A phenylalanine near the C-terminus, offering a large aromatic ring from a loop, was the most distinctive residue of this site on nuclear transport factor 2 from ray-finned fish. The binder was a helical miniprotein of 84 residues.

Target sequence: MAEKPIWEQIGSGFVQHYYHQFDTDRVKLADLYTDASCLTWEGEGFQGKNAIMTKLNSLPFQTIQHSITAQDHHPTPDNCVMSMVMGQLKADQDQVMGFQQVFLLKNLDNKWVCTNDMFRLALHNFGA

Starting binder: NPPMPKNPKELLDQLAERLGGDPEKTEAARKLIMKVFGLTDEELEAGDDSNLSEQDRETLRKMHEIMQEDPDYLVRLYRKFIGQ

Backbone model:
């Protein structure tokens, strides 16, 4: 079998870890962001690890499970990895809702961290 | 059995009734509906259905169905991911 490109291995590994961590212990996501990181969550911007984690920890659901439908990964000219995720999530006992999320991953101090993060619910399809 | 709403304003009006006129729940639902259809307050209140795409009409239909089975779902969705 042909080996996957390194950016696909990096991106898919990060994405698997990210949602596992989001779904089991969201507080520890702090380790994946930096003081320079940016999040746009449903159109609202958050600058820096502290603002990002304040937003993510404020989300009021008790349980959540993400399921990945598709993911794509690209190398960038400056040795980052761009990852696009499409999937579904189930918060508490609510019906499943689609989402999309884009990550820009940078290697800092031998760790892959997220420097840019854009999240949206798939509201235009609304359970389509 | 309320009739199929013609536009997002009618959907909101039906939902507000199902929510018992609760002003906080109604406002959350209003904000979600505005976000789903890309509407300003003014556009929503105008009740104009002349520019609804085929996708918009299908979305209306699906939200109407959801509202019949679980009127609080749209409120919970807004509160959990978008609002406070």
């Amino acid at each position: 079998m042909a080996e996957k490109p390194i950016w696909e291995q990096i991106g898919s590994g990060f994405v698997q870890h990210y949602y596992h961590q989001f779904d089991t212990d969201r507080v520890k996501l702090a380790d994946l962001y930096t003081d320079a990181s940016c999040l746009t969550w449903e159109g609202e911007g958050f600058q820096g690890k502290n603002a990002i984690m304040t937003k993510l920890n404020s989300l009021p659901f008790q349980t959540i499970q993400h399921s990945i439908t598709a993911q794509d990964h690209h190398p960038t000219p400056d040795n980052c990895v761009m990852s696009m995720v499409m999937g579904q999530l189930k918060a508490d006992q609510d019906q499943v809702m689609g989402f999309q999320q884009v990550f820009l991953l940078k290697n800092l101090d031998n760790k892959w961290v997220c420097t840019n993060d854009m999240f949206r619910l798939a509201l235009h399809n609304f359970g389509a | 059995n309320p009739p199929m709403p013609k536009n997002p304003k009618e959907l909101l009006d039906q939902l507000a009734e199902r929510l018992g006129g609760d002003p906080e729940k109604t406002e959350a639902a209003r904000k979600l509906i505005m976000k789903v259809f890309g509407l300003t307050d003014e556009e929503l209140e105008a009740g104009d259905d002349s520019n609804l795409s085929e996708q918009d009409r299908e979305t209306l239909r699906k939200m109407h169905e959801i509202m019949q089975e679980d009127p609080d779902y749209l409120v919970r969705l807004y509160r959990k991911f978008i609002g406070q």

Every structure and effect reported here came from computational prediction, and none was measured.

At the start, the binder's helices 2, 4 and 5 surrounded that ring, the target's Phe126. Helix 5 also ran past the target's Asp92 and Asp94 and reached a hydrophobic patch around its Phe61. Each variant was made from the best design so far, the baseline, and compared with it.

Y73L changed the binder's Tyr73, which lay in helix 5 against the target's Asp94, Gln95 and Phe126. The predicted change in binding was a decrease, and the baseline stood. Leucine touched only Asp94, which suggested that it lacked the reach and flat face of a ring.

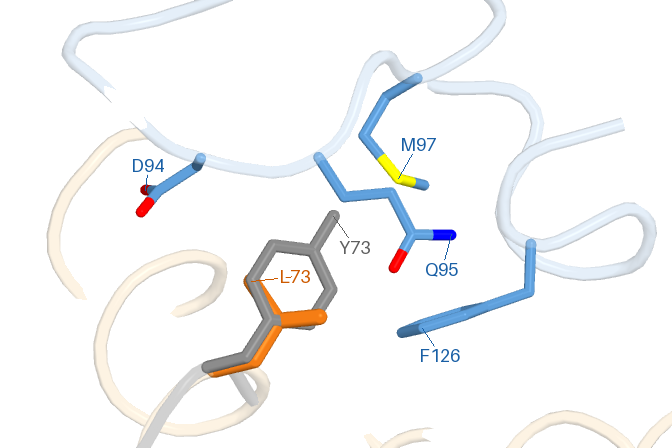
Y73L beside the target's Asp94, Gln95, Met97 and Phe126, with the old side chain gray, the new one orange and target residues blue. These views use one predicted model apiece and draw its polar contacts as dashes; some don't hold up in repeat predictions, and the text doesn't count them.

R76D reversed the charge of the binder's Arg76, a helix 5 residue salt-bridged to the target's Asp94. It worsened predicted binding greatly and was dropped. The complex could no longer be modelled with confidence, plausibly because one carboxylate now faced another.

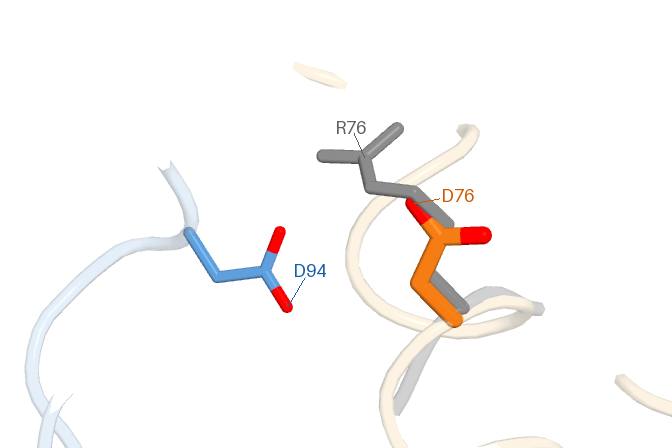
R76D beside the target's Asp94.

Y73F removed only the hydroxyl from the binder's Tyr73, the ring against the target's Asp94, Gln95 and Phe126. The modelled result was an improvement in binding, and this variant became the baseline. Phenylalanine kept those neighbors and added the target's Met97, perhaps because a ring with no polar tip could settle closer to that nonpolar side chain.

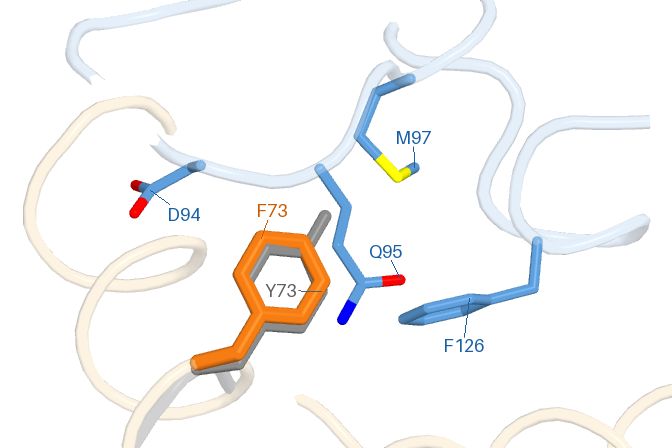
Y73F among the target's Asp94, Gln95, Met97 and Phe126.

E58Q neutralized the binder's Glu58, which sat in helix 4 without a lasting target contact. Predicted engagement was comparable to the baseline, so the mutation was not kept. Glutamine also stayed clear of the target, consistent with a position outside the interface.

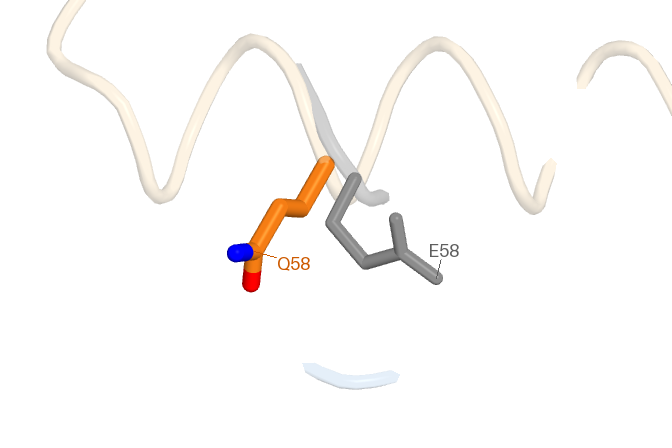
E58Q, with no target residue near enough to draw.

L32V shortened the binder's Leu32, in helix 2, which rested against the target's Leu123. Computed binding decreased, and leucine stayed. Valine apparently fell short of the target. The binder's Lys35 also lost its packing with the target's Glu42, and its Thr59 lost a hydrogen bond to the backbone of the target's His124.

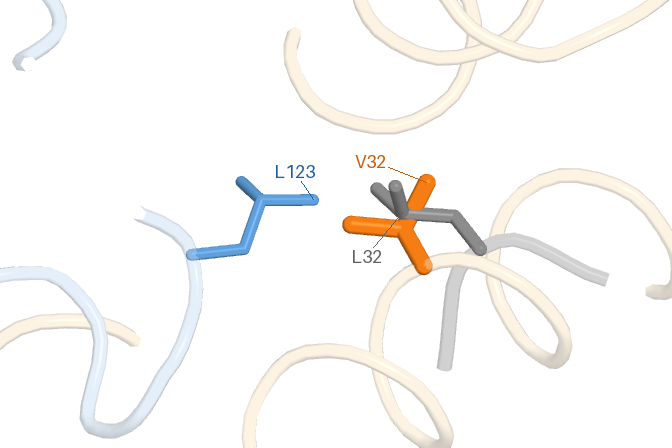
L32V beside the target's Leu123.

L77M replaced the binder's Leu77, nestled in helix 5 among the target's Met97, Leu121 and Phe126. It tended to worsen predicted binding and was set aside. Methionine kept those partners and even reached the target's Leu123, so the contacts did not explain the loss. Ordering a more flexible side chain may have carried a cost.

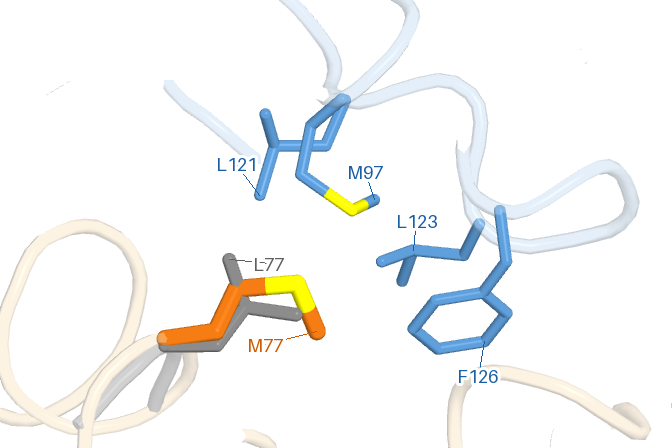
L77M among the target's Met97, Leu121, Leu123 and Phe126.

I66R+R76H changed the binder's Ile66, which touched the target's Gln95 and Phe126 from helix 4, and its Arg76, the salt-bridge partner of the target's Asp94. With both in place, binding was expected to improve, and the pair entered the baseline. Arg66 kept the packing and added hydrogen bonds to Gln95 and the backbone of the target's Val96. His76 lay against Asp94 and hydrogen-bonded to it, while the binder's Ile82 gained contact with the target's Leu121. Both new residues seemed suited to this polar loop, but neither was tested alone.

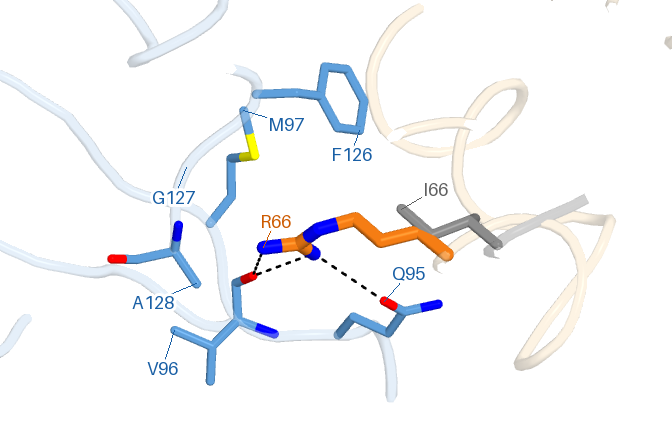
I66R with the target's Gln95, Val96, Met97, Phe126, Gly127 and Ala128.

F81L took the ring from the binder's Phe81, in helix 5, whose side chain met the target's Phe61, Ile64, Leu89, Ala91 and Leu121 and whose backbone hydrogen-bonded to the target's Trp41. Predicted engagement fell far below the baseline, and Phe81 was retained. No reliable binding arrangement emerged, suggesting that leucine was too small to anchor the helix in this pocket.

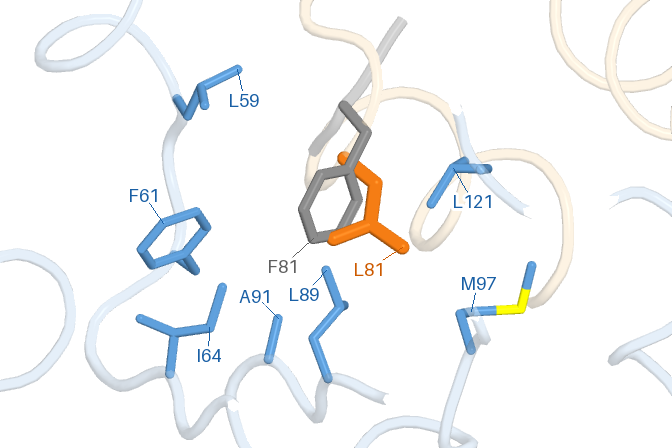
F81L among the target's Leu59, Phe61, Ile64, Leu89, Ala91, Met97 and Leu121.

K80I replaced the binder's Lys80, which ran from helix 5 along the target's Pro60 and Phe61 and formed salt bridges with its Asp92 and Asp94. The computed effect was a decrease in binding, leaving the baseline unchanged. Isoleucine kept the nonpolar contacts but offered the aspartates no polar partner, the likely cost. The binder's Phe81 also traded its packing with Phe61 for packing with the target's Trp41.

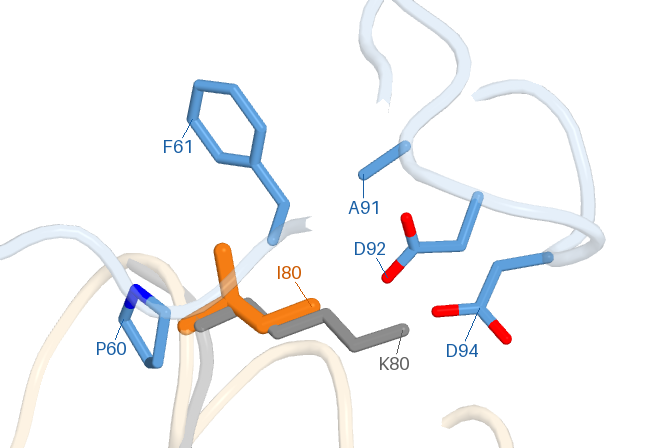
K80I near the target's Pro60, Phe61, Ala91, Asp92 and Asp94.

T59V+F73Y altered the binder's Thr59, hydrogen-bonded from helix 4 to the backbone of the target's His124, and its Phe73, set against the target's Asp94, Gln95, Met97 and Phe126. The pair worsened predicted binding sharply and was discarded. Valine touched His124 but had no hydroxyl to bond with it, and tyrosine lost Asp94. Tyrosine had already fared worse than phenylalanine here, so the loss could not be assigned to valine alone.

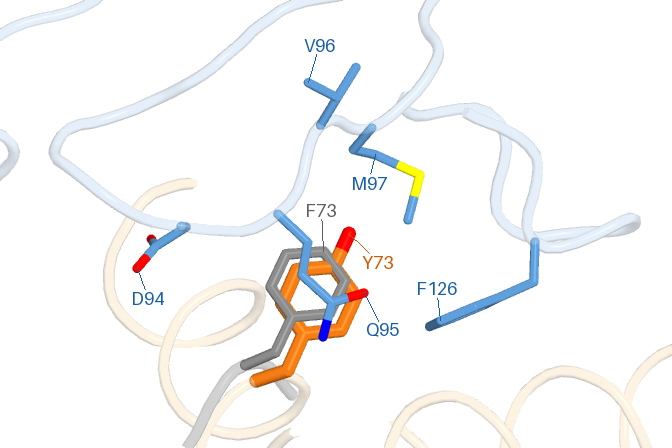
F73Y among the target's Asp94, Gln95, Val96, Met97 and Phe126.

L32H put a polar ring in place of the binder's Leu32, next to the target's Leu123. The modelled result was a large loss of binding, and it was not adopted. The prediction gave no dependable complex, possibly because histidine suited that hydrophobic neighbor poorly in both shape and polarity.

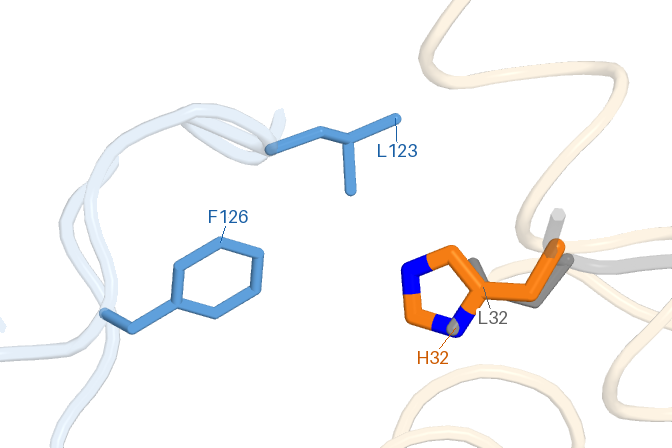
L32H near the target's Leu123 and Phe126.

F73V shrank the binder's Phe73, which spanned the target's Asp94, Gln95, Met97 and Phe126. Predicted engagement was greatly reduced, and the baseline held. Valine only grazed Gln95, and the binder's Arg66 lost its backbone-mediated hydrogen bonds with Gln95 and the target's Val96. The ring had probably supported those neighboring interactions as well as its own.

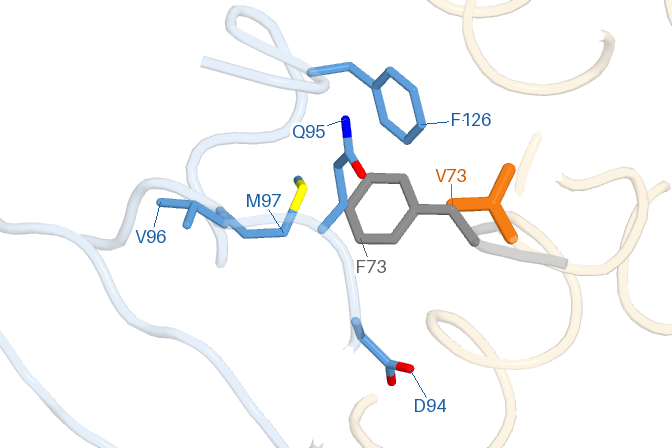
F73V near the target's Asp94, Gln95, Val96, Met97 and Phe126.

K35H+K80Y replaced the binder's Lys35, in helix 2, and its Lys80. Lys35 touched the target's Leu123 and formed a salt bridge with its Glu42, though close to its like-charged Arg120, while Lys80 bridged the target's Asp92 and Asp94. Computed binding was about the same, and both lysines stayed. His35 hydrogen-bonded to Glu42. Tyr80 lay against the target's Pro60, Phe61, Ala91 and Asp92 and hydrogen-bonded to the last. These contacts may have made up for the salt bridges, although one mutation could have masked the other.

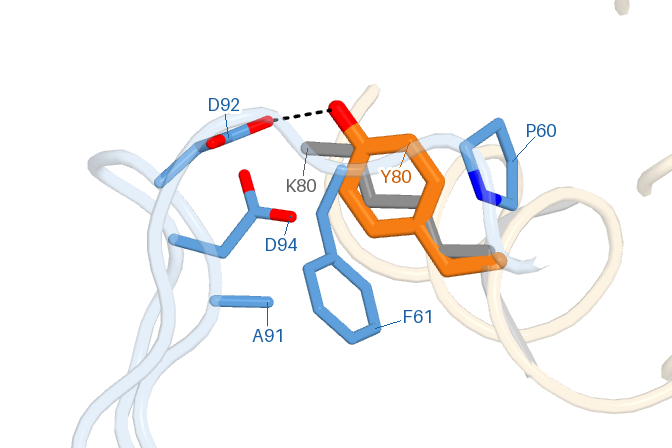
K80Y near the target's Pro60, Phe61, Ala91, Asp92 and Asp94.

K62Q changed the binder's Lys62, in helix 4, which hydrogen-bonded to the backbone of the target's Asn125. It improved predicted binding and joined the baseline. Glutamine lay against the target's Phe126 and Gly127 and hydrogen-bonded to the backbone of both, while the binder's Thr59 gained contact with Phe126. An amide, able to donate and accept hydrogen bonds, probably matched this exposed backbone better than an amine.

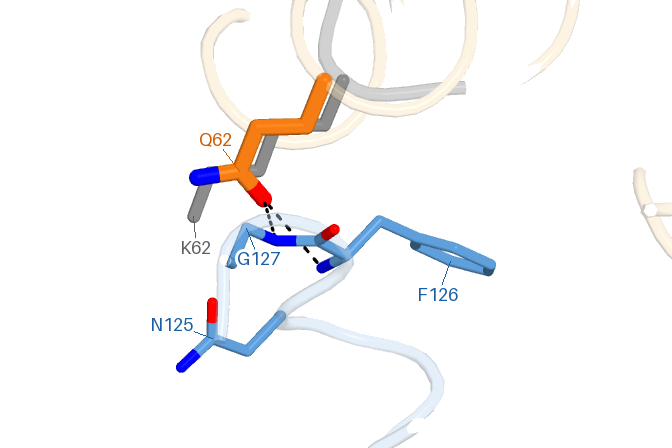
K62Q beside the target's Asn125, Phe126 and Gly127.

L77I moved the branch point of the binder's Leu77, which touched the target's Met97, Leu121 and Phe126. The expected result was a loss of binding, so leucine remained. Isoleucine reached only Met97. As with methionine, hydrophobicity alone was apparently not enough, and side-chain shape seemed to matter.

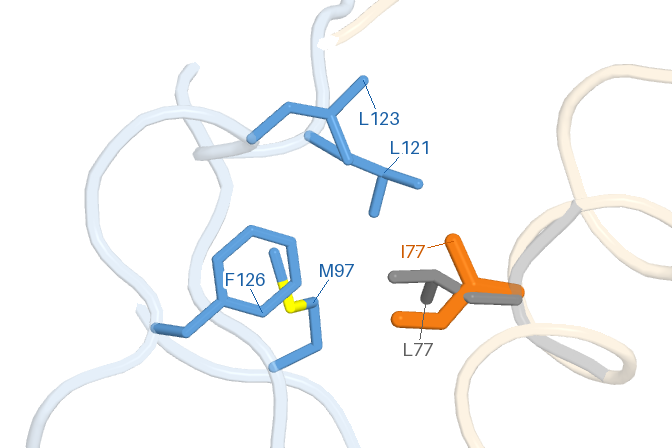
L77I among the target's Met97, Leu121, Leu123 and Phe126.

F73S put a small polar residue in place of the binder's Phe73, by then resting on the target's Asp94, Gln95 and Met97. Predicted engagement dropped steeply, and the mutation was left behind. Serine hydrogen-bonded to the backbone of Gln95 but lost the ring's packing, and the binder's Glu69 lost contact with Gln95. The new bond seemed a poor exchange for that surface.

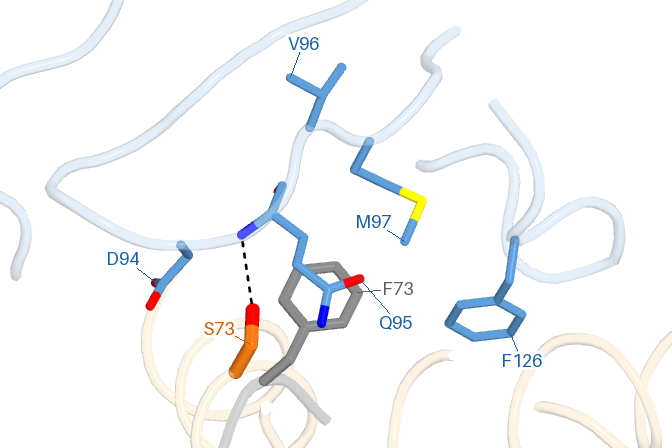
F73S near the target's Asp94, Gln95, Val96, Met97 and Phe126.

The best design overall carried K62Q+I66R+Y73F+R76H. It was predicted to bind far better than the start, with a confidently modelled interface.

Final binder: NPPMPKNPKELLDQLAERLGGDPEKTEAARKLIMKVFGLTDEELEAGDDSNLSEQDRETLRQMHERMQEDPDFLVHLYRKFIGQ

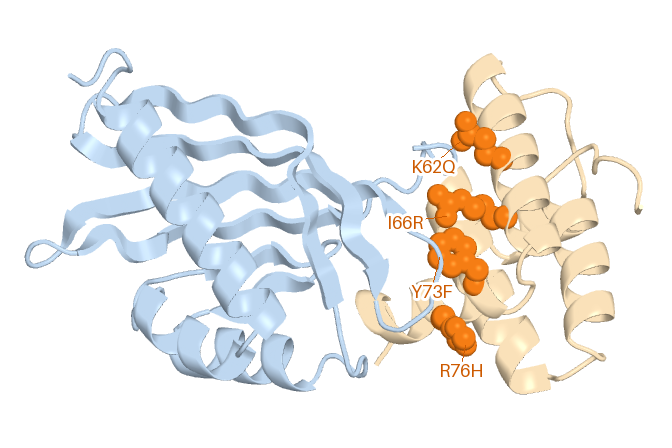
The final complex, with the target pale blue, the binder pale orange and side chains that differ from the start as orange spheres.

The predictions favored a hydrophobic core of closely fitted shapes. On the binder, that meant phenylalanine at 81 for the pocket by the target's Phe61, phenylalanine at 73 against its Asp94, Gln95 and Met97, leucine at 77 between its Met97, Leu121 and Phe126, and leucine at 32 near its Leu123.

Around that core, they favored hydrogen-bonding side chains: glutamine at binder position 62 for the backbone of the target's Phe126 and Gly127, and arginine at 66 with histidine at 76, supported only as a pair, for the target's loop from Asp94 to Val96. Position 80 suited a residue able to reach an aspartate with a polar tip, such as lysine or possibly tyrosine. The changes they disfavored were an acid facing the target's Asp94, a purely nonpolar residue at 80, and smaller, more polar or reshaped side chains in the core.